Interviewer: The target is a BON domain-containing protein from Sinorhizobium: MSDTSNIFHVFPKKTKKRSEEPDIETAVTQALSSTGALDASYVFVTADGAEVTLAGWVHTRREIATAIDIACSVSGVRAVRNELSLD

The starting binder is a nanobody, numbered sequentially along its chain: QVQLVESGGGLVQPGGSLRLSCAASGFTFSDYGVGWFRQDPGKEREFVAALSAGLDITAYADSVKGRFTISRDNAKNTLYLQMNNPKPEDTAVYYCARVDRHWIAISDDFYDYWGQGTQVTVSS

Backbone model:
């Protein structure tokens, strides 16, 4: 019997594997990148469950509004915190 | 004492317009985000629009984008919903609510104080 499996771990995890279902952070990031309505190059998305924070920089105040609107439209998002700045 | 009181509801014809108001008192209005929700009898409350504290950042339900506009007048402590081109499916009781300054929130459980609602009926 080998004991090499005693790495620290994480146990139990039930991770869902999947991937066919992206988490909210990834889904919001993809929605922002695919829109064409703003330059999302410096927008960073983090999520804590269904609560999303948008941080980073955009070029105009209209782009802040567009980014928030897009994030709010992604399935599963319950609230968005705006931490975007203008570049 | 925090209060939110909606007004301006009523009967409107499709393609017309109606403006709802929500008078706020008992708190520093400009420090809070605000939102509009609506509910048909027997259904869950549905998000309509939200407006941030500061910067006037808005979010809208897809079903009302391009037709409804949320706005606020901080000097009058009043939130508005301008309803242009209403449709029969917009018939509902409309509620205003407030949320902590950090959020633009789509889920109603983020909102801590609510008005009593005002009925909007869009005739066919």
């Amino acid at each position: 019997m080998s004991d090499t499996s005693n790495i620290f771990h994480v146990f139990p995890k039930k991770t869902k594997k999947r991937s066919e279902e992206p988490d909210i952070e990834t889904a919001v990031t993809q929605a922002l990148s695919s829109t064409g309505a703003l330059d999302a190059s410096y927008v960073f998305v983090t999520a804590d469950g269904a609560e999303v924070t948008l941080a980073g920089w955009v070029h105009t105040r209209r782009e802040i509004a567009t980014a928030i609107d897009i994030a709010c439209s992604v399935s599963g998002v319950r609230a968005v915190r705006n931490e975007l700045s203008l570049d | 004492q925090v209060q939110l009181v909606e007004s301006g509801g009523g009967l409107v014809q499709p393609g017309g317009s109606l403006r709802l108001s929500c008078a706020a008192s008992g708190f520093t209005f400009s420090d809070y985000g605000v939102g509009w929700f609506r509910q048909d009898p027997g259904k869950e409350r549905e998000f309509v629009a939200a407006l941030s504290a500061g910067l006037d950042i808005t979010a809208y339900a897809d079903s009302v984008k391009g037709r409804f506009t949320i706005s606020r007048d901080n000097a009058k402590n009043t939130l508005y919903l301008q309803m242009n081109n209403p449709k029969p499916e917009d018939t509902a009781v409309y509620y205003c609510a407030r949320v902590d300054r950090h959020w633009i929130a789509i889920s109603d459980d983020f909102y801590d104080y609510w008005g009593q609602g005002t009925q909007v009926t869009v005739s066919s």

Designer: All structures and outcomes here are predicted rather than measured, so real binding may differ.

Interviewer: Would the L55E variant, altered in CDR2, bind the target more weakly than the starting design, or more strongly?

Designer: More strongly, the prediction says. The binder's Leu55 rests against the target's Arg61, while Glu55 makes a backbone hydrogen bond with that residue. A negative side chain probably also suits a spot beside an arginine, although no salt bridge appears. This candidate becomes the incumbent, the design to beat.

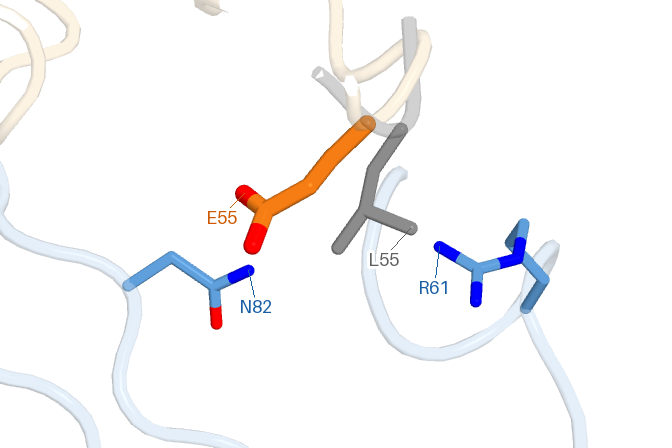
L55E beside the target's Arg61 and Asn82, with the old side chain in gray, the new one in orange and target residues in blue. These views use one predicted model apiece and draw its polar contacts as dashes; the discussion ignores those that don't recur across predictions.

Interviewer: Would D56G, next door, be a gain or a loss for binding?

Designer: Neither one, as modelled. Neither Asp56 nor Gly56 of the binder keeps a lasting contact with the target. Its neighbour Ile57 picks up a contact with the target's Asn82, to no evident benefit, and the incumbent stays.

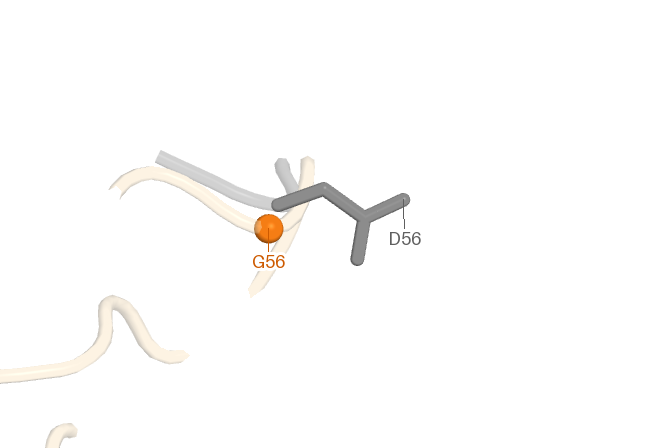
D56G, with no target residue near enough to be drawn.

Interviewer: Give a verdict on T58S in CDR2 together with I104L in CDR3: tighter, looser, or the same binding?

Designer: Far looser, by prediction. In the incumbent, Thr58 only grazes the target's Ala65, while Ile104 lies against the target's Ile68 and pairs its backbone with that of Val80. The candidate cannot be placed reliably on the target, so its contacts are unknown. Ile104 has more to lose, but the two substitutions come together and neither can be blamed alone. Both are dropped.

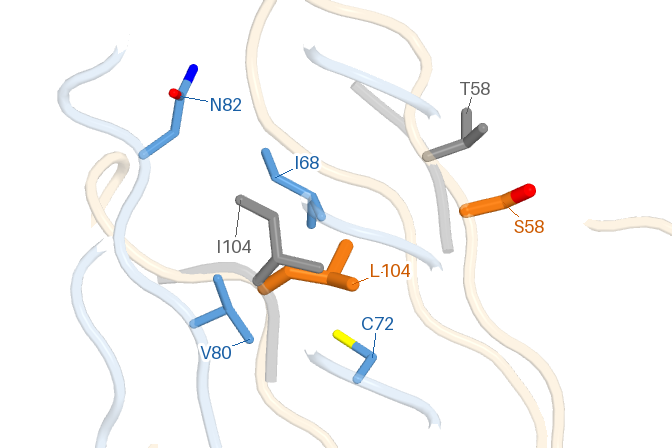
I104L and T58S, with the target's Ile68, Cys72, Val80 and Asn82.

Interviewer: What consequence do I106V and S107Q, both in CDR3, have for binding?

Designer: Predicted binding becomes much weaker. The binder's Val106 keeps what isoleucine has: contact with the target's Cys72 and Arg78, and a backbone hydrogen bond to Arg78. The binder's Gln107 still touches Arg78 and pairs with its backbone, but lacks serine's additional hydrogen bond to it. That missing bond, glutamine's bulk or valine's smaller surface could each contribute. Neither substitution is kept.

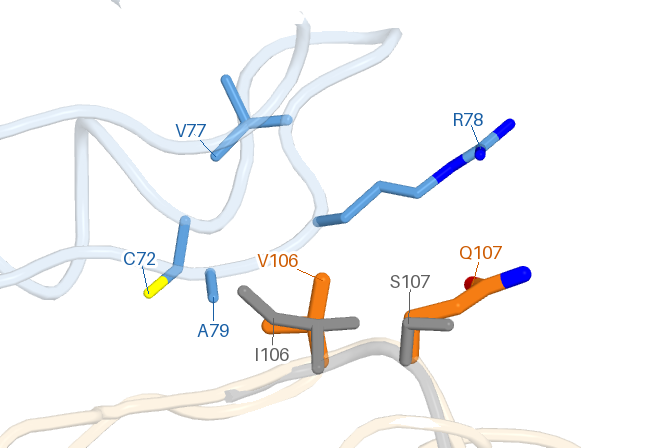
I106V and S107Q, with the target's Cys72, Val77, Arg78 and Ala79.

Interviewer: Would S107T alone bind more weakly than the incumbent, or more strongly?

Designer: Much more weakly, according to the prediction. The binder's Thr107 still leans on the target's Arg78, but both of serine's hydrogen bonds to it are gone, including the one between backbones. Threonine retains a hydroxyl, so I infer that its extra methyl group keeps the loop from settling closely. Ser107 stays.

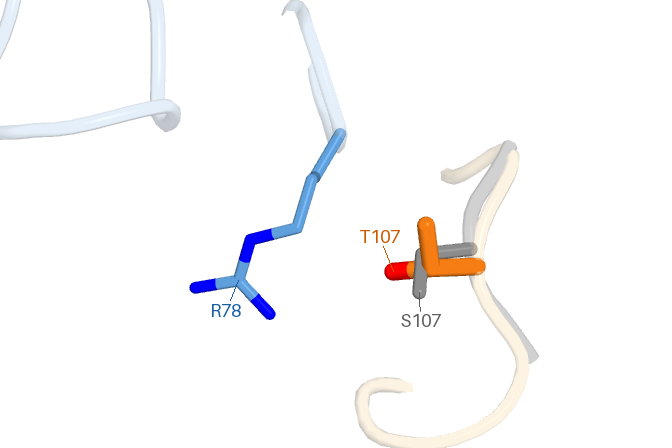
S107T beside the target's Arg78.

Interviewer: Would F110I, further along CDR3, be a gain or a loss?

Designer: A predicted loss. The binder's Phe110 spreads its ring over the target's Glu51, Arg78 and Ala79, whereas Ile110 touches only Ala79. A shorter, branched side chain seems unable to span this patch, hydrophobic though it is. The incumbent stands.

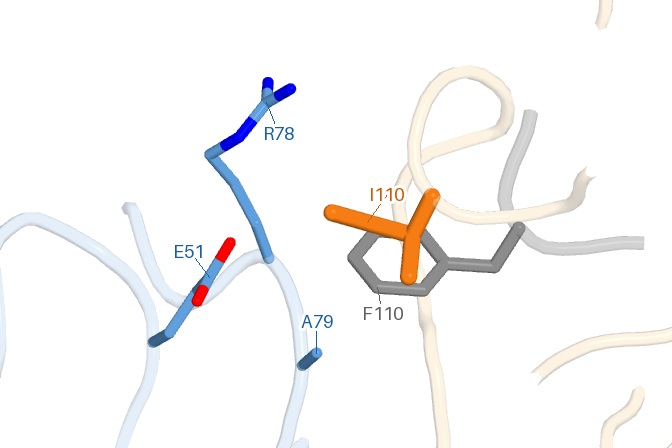
F110I, with the target's Glu51, Arg78 and Ala79.

Interviewer: Your verdict on I57T in CDR2: tighter, looser, or the same?

Designer: Looser, as computed. The binder's Ile57 sits on Ile64 and Ile68 of a target helix, and Thr57 keeps only Ile68. Elsewhere, the binder's Ile106 stops resting against the target's Arg78. A smaller, more polar side chain is probably a poor partner for this hydrophobic helix face, and the candidate is set aside.

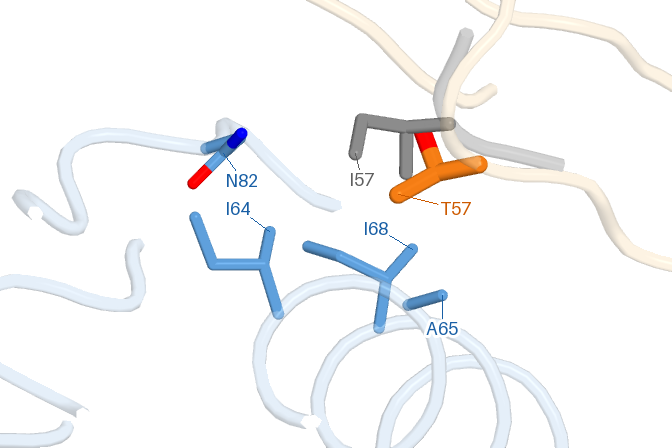
I57T, with the target's Ile64, Ala65, Ile68 and Asn82.

Interviewer: What does F110W do to binding?

Designer: Binding is expected to become much weaker. Where the binder's Phe110 covers the target's Glu51, Arg78 and Ala79, the tryptophan candidate yields no trustworthy arrangement of the complex. The double ring may be too large for the site, but there are no contacts to confirm that. It is not carried forward.

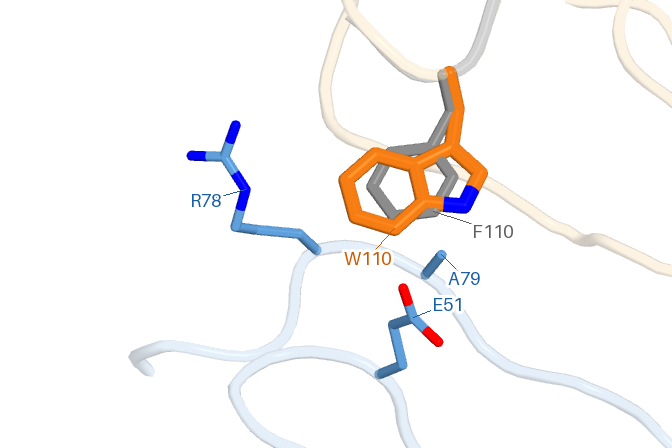
F110W, with the target's Glu51, Arg78 and Ala79.

Interviewer: Would the F110Y variant bind more weakly than the incumbent, or more strongly?

Designer: More strongly, by prediction. The binder's Tyr110 preserves the ring's contacts with the target's Glu51, Arg78 and Ala79, and adds a hydrogen bond to Glu51. A hydroxyl is a natural partner for a carboxylate, which plausibly helps here, even as the binder's His102 loses touch with the target's Arg81. The incumbent now carries L55E and F110Y.

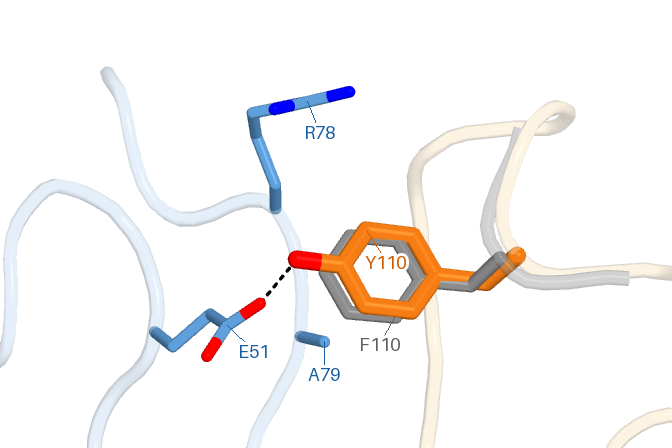
F110Y, with the target's Glu51, Arg78 and Ala79.

Interviewer: Would D109K in CDR3 be a gain or a loss?

Designer: A large loss in predicted binding. The binder's Asp109 forms a salt bridge with the target's Arg78, and Lys109 puts a positive charge beside that arginine instead. Trading attraction for repulsion is the likely cause. The binder's Ser107 also loses a hydrogen bond to Arg78, and although its His102 regains the target's Arg81, that does not compensate. Asp109 stays.

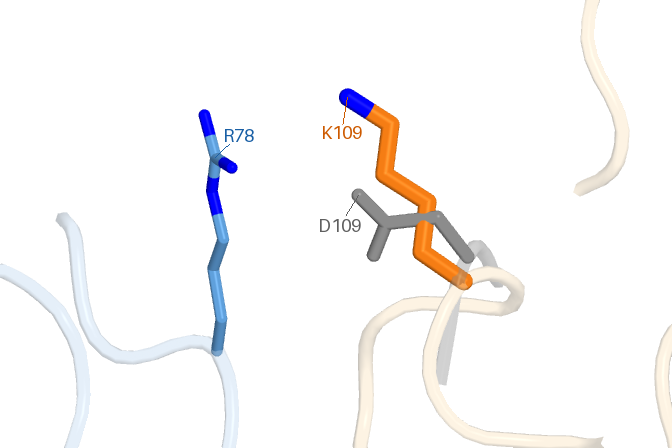
D109K beside the target's Arg78.

Interviewer: Give a verdict on D56G combined with I57F: tighter, looser, or the same?

Designer: Tighter, as modelled. In this incumbent, Ile57 touches the target's Ala65 and Ile68. Phe57 keeps both and extends along the helix to Arg61 and Ile64, while Gly56 just brushes Arg61, where Asp56 has no stable contact. Since D56G alone makes little difference, the broad aromatic ring probably supplies most of the gain, though a flexible glycine may help it settle. Both substitutions join the incumbent.

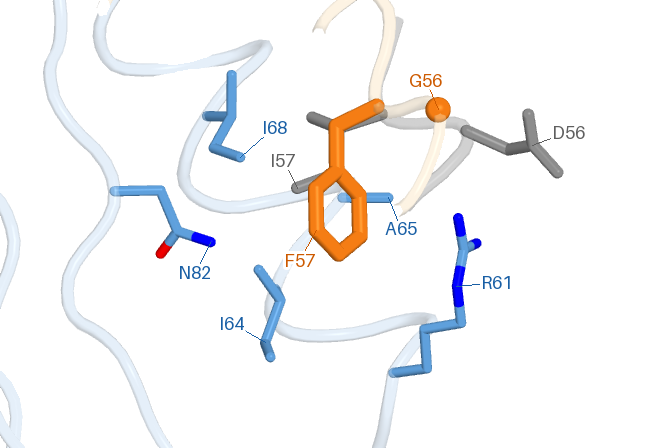
I57F and D56G, with the target's Arg61, Ile64, Ala65, Ile68 and Asn82.

Interviewer: What consequence does Y110R have for binding?

Designer: Computed binding becomes much weaker. The binder's Arg110 touches the target's Glu51 and forms a salt bridge with it, but gives up tyrosine's contacts with Arg78 and Ala79. Apparently a charge pair cannot replace coverage of the whole patch, and a positive charge may be unwelcome near the target's Arg78. Tyr110 is retained.

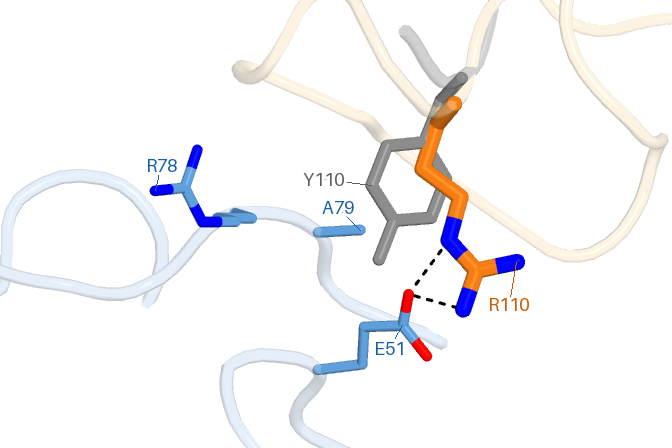
Y110R, with the target's Glu51, Arg78 and Ala79.

Interviewer: Would the I106Q variant bind more weakly than the incumbent, or more strongly?

Designer: Much more weakly, the prediction says. The binder's Gln106 keeps the contact with the target's Cys72 and the backbone pairing with Arg78, and adds hydrogen bonds to the backbones of Cys72 and Val77. The binder's Ala105 also gains contact with the target's Ala79. Yet isoleucine's packing against Arg78 is lost. Burying an amide means stripping away its water, and the new bonds may not repay that cost. Ile106 stays.

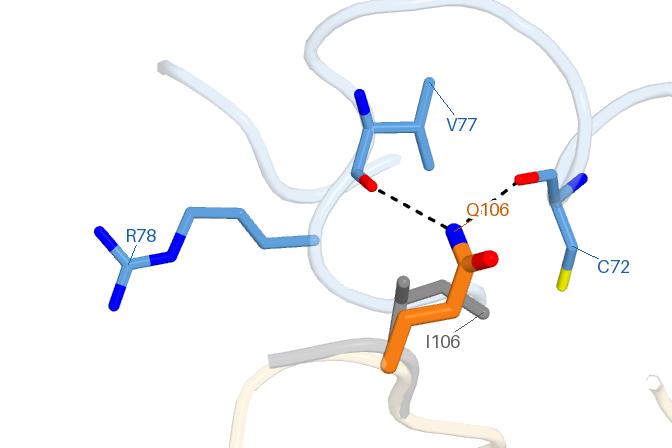
I106Q, with the target's Cys72, Val77 and Arg78.

Interviewer: Would D109E be a gain or a loss?

Designer: Neither one is expected. The binder's Glu109 makes a salt bridge with the target's Arg78, just as Asp109 does. Taken with the lysine result, this suggests that charge matters more here than side-chain length. The incumbent keeps its aspartate.

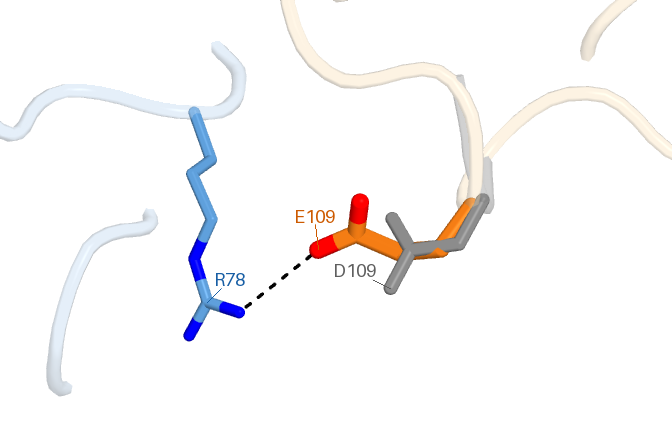
D109E beside the target's Arg78.

Interviewer: And the verdict on Y110M: tighter, looser, or the same?

Designer: About the same, by prediction. The binder's Met110 reaches the target's Glu51, Arg78 and Ala79 as tyrosine does, but makes no hydrogen bond to Glu51, and the binder's Ser107 loses its additional bond to Arg78. Neither bond, then, looks indispensable, and spanning the patch seems to matter more than having a ring. The contacts do not explain why methionine matches tyrosine when phenylalanine falls short. The incumbent is unchanged.

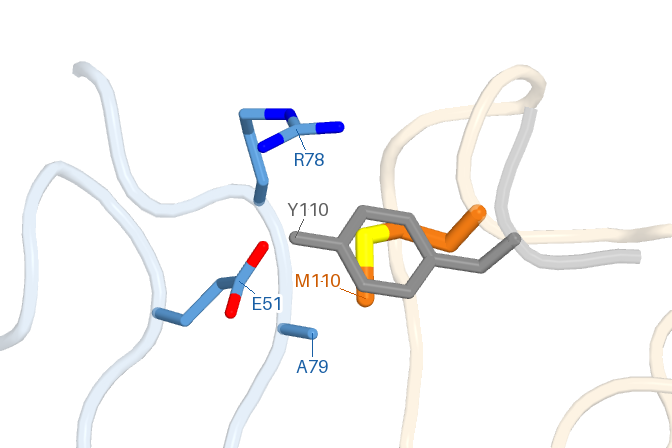
Y110M, with the target's Glu51, Arg78 and Ala79.

Interviewer: What consequence does F57R have for binding?

Designer: Predicted binding becomes much weaker. The binder's Arg57 still lies against the target's Ile64 and Ile68, but loses the ring's packing with Ala65 and Arg61 and brings its positive charge close to Arg61. Repulsion and poorer coverage of the helix probably act together. Phe57 stays.

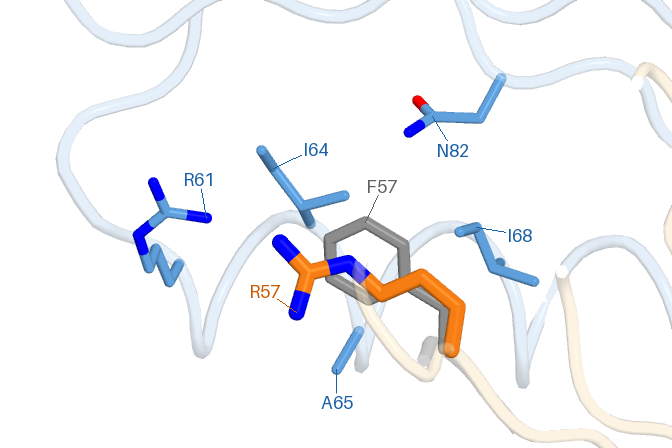
F57R, with the target's Arg61, Ile64, Ala65, Ile68 and Asn82.

Interviewer: Which design comes out best overall?

Designer: The one carrying L55E, D56G, I57F and F110Y. It is predicted to bind far better than the starting nanobody, and its interface is modelled with confidence.

Its sequence is: QVQLVESGGGLVQPGGSLRLSCAASGFTFSDYGVGWFRQDPGKEREFVAALSAGEGFTAYADSVKGRFTISRDNAKNTLYLQMNNPKPEDTAVYYCARVDRHWIAISDDYYDYWGQGTQVTVSS

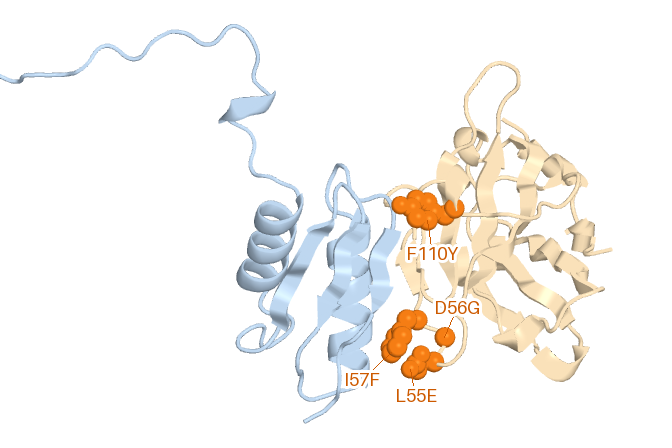
The final complex, with the target in pale blue, the binder in pale orange and the side chains that differ from the start as orange spheres.

Interviewer: So what does this target want from a binder?

Designer: The predictions favor a binder that holds both the target's helix and the neighbouring strand. On the helix, they favor a broad hydrophobic side chain at binder position 57, with phenylalanine the best of those tried, alongside Gly56, and glutamate at 55 near the target's Arg61. The binder's Ala59 touches the target's Cys72, and its framework Lys65 bonds with the target's Asp69 and Ser73, though no candidate tests either position.

Along the strand, binder residues 104, 106 and 107 pair their backbones with the target's Val80 and Arg78, and the binder's untested Trp103 covers the adjacent surface. The predictions favor hydrophobic isoleucine at 106 and a small serine at 107, and give no reason to replace Ile104. Position 109 does well with either acidic residue facing the target's Arg78. Position 110 does best with tyrosine or methionine, which span the target's Glu51, Arg78 and Ala79.

They disfavor positive charges at binder positions 57, 109 and 110, all near target arginines, as well as polar replacements at 57 and 106, extra bulk at 107, and isoleucine or tryptophan at 110. In these predictions, a new hydrogen bond or salt bridge in CDR3 pays off only when the substituted residue also keeps its packing against the target.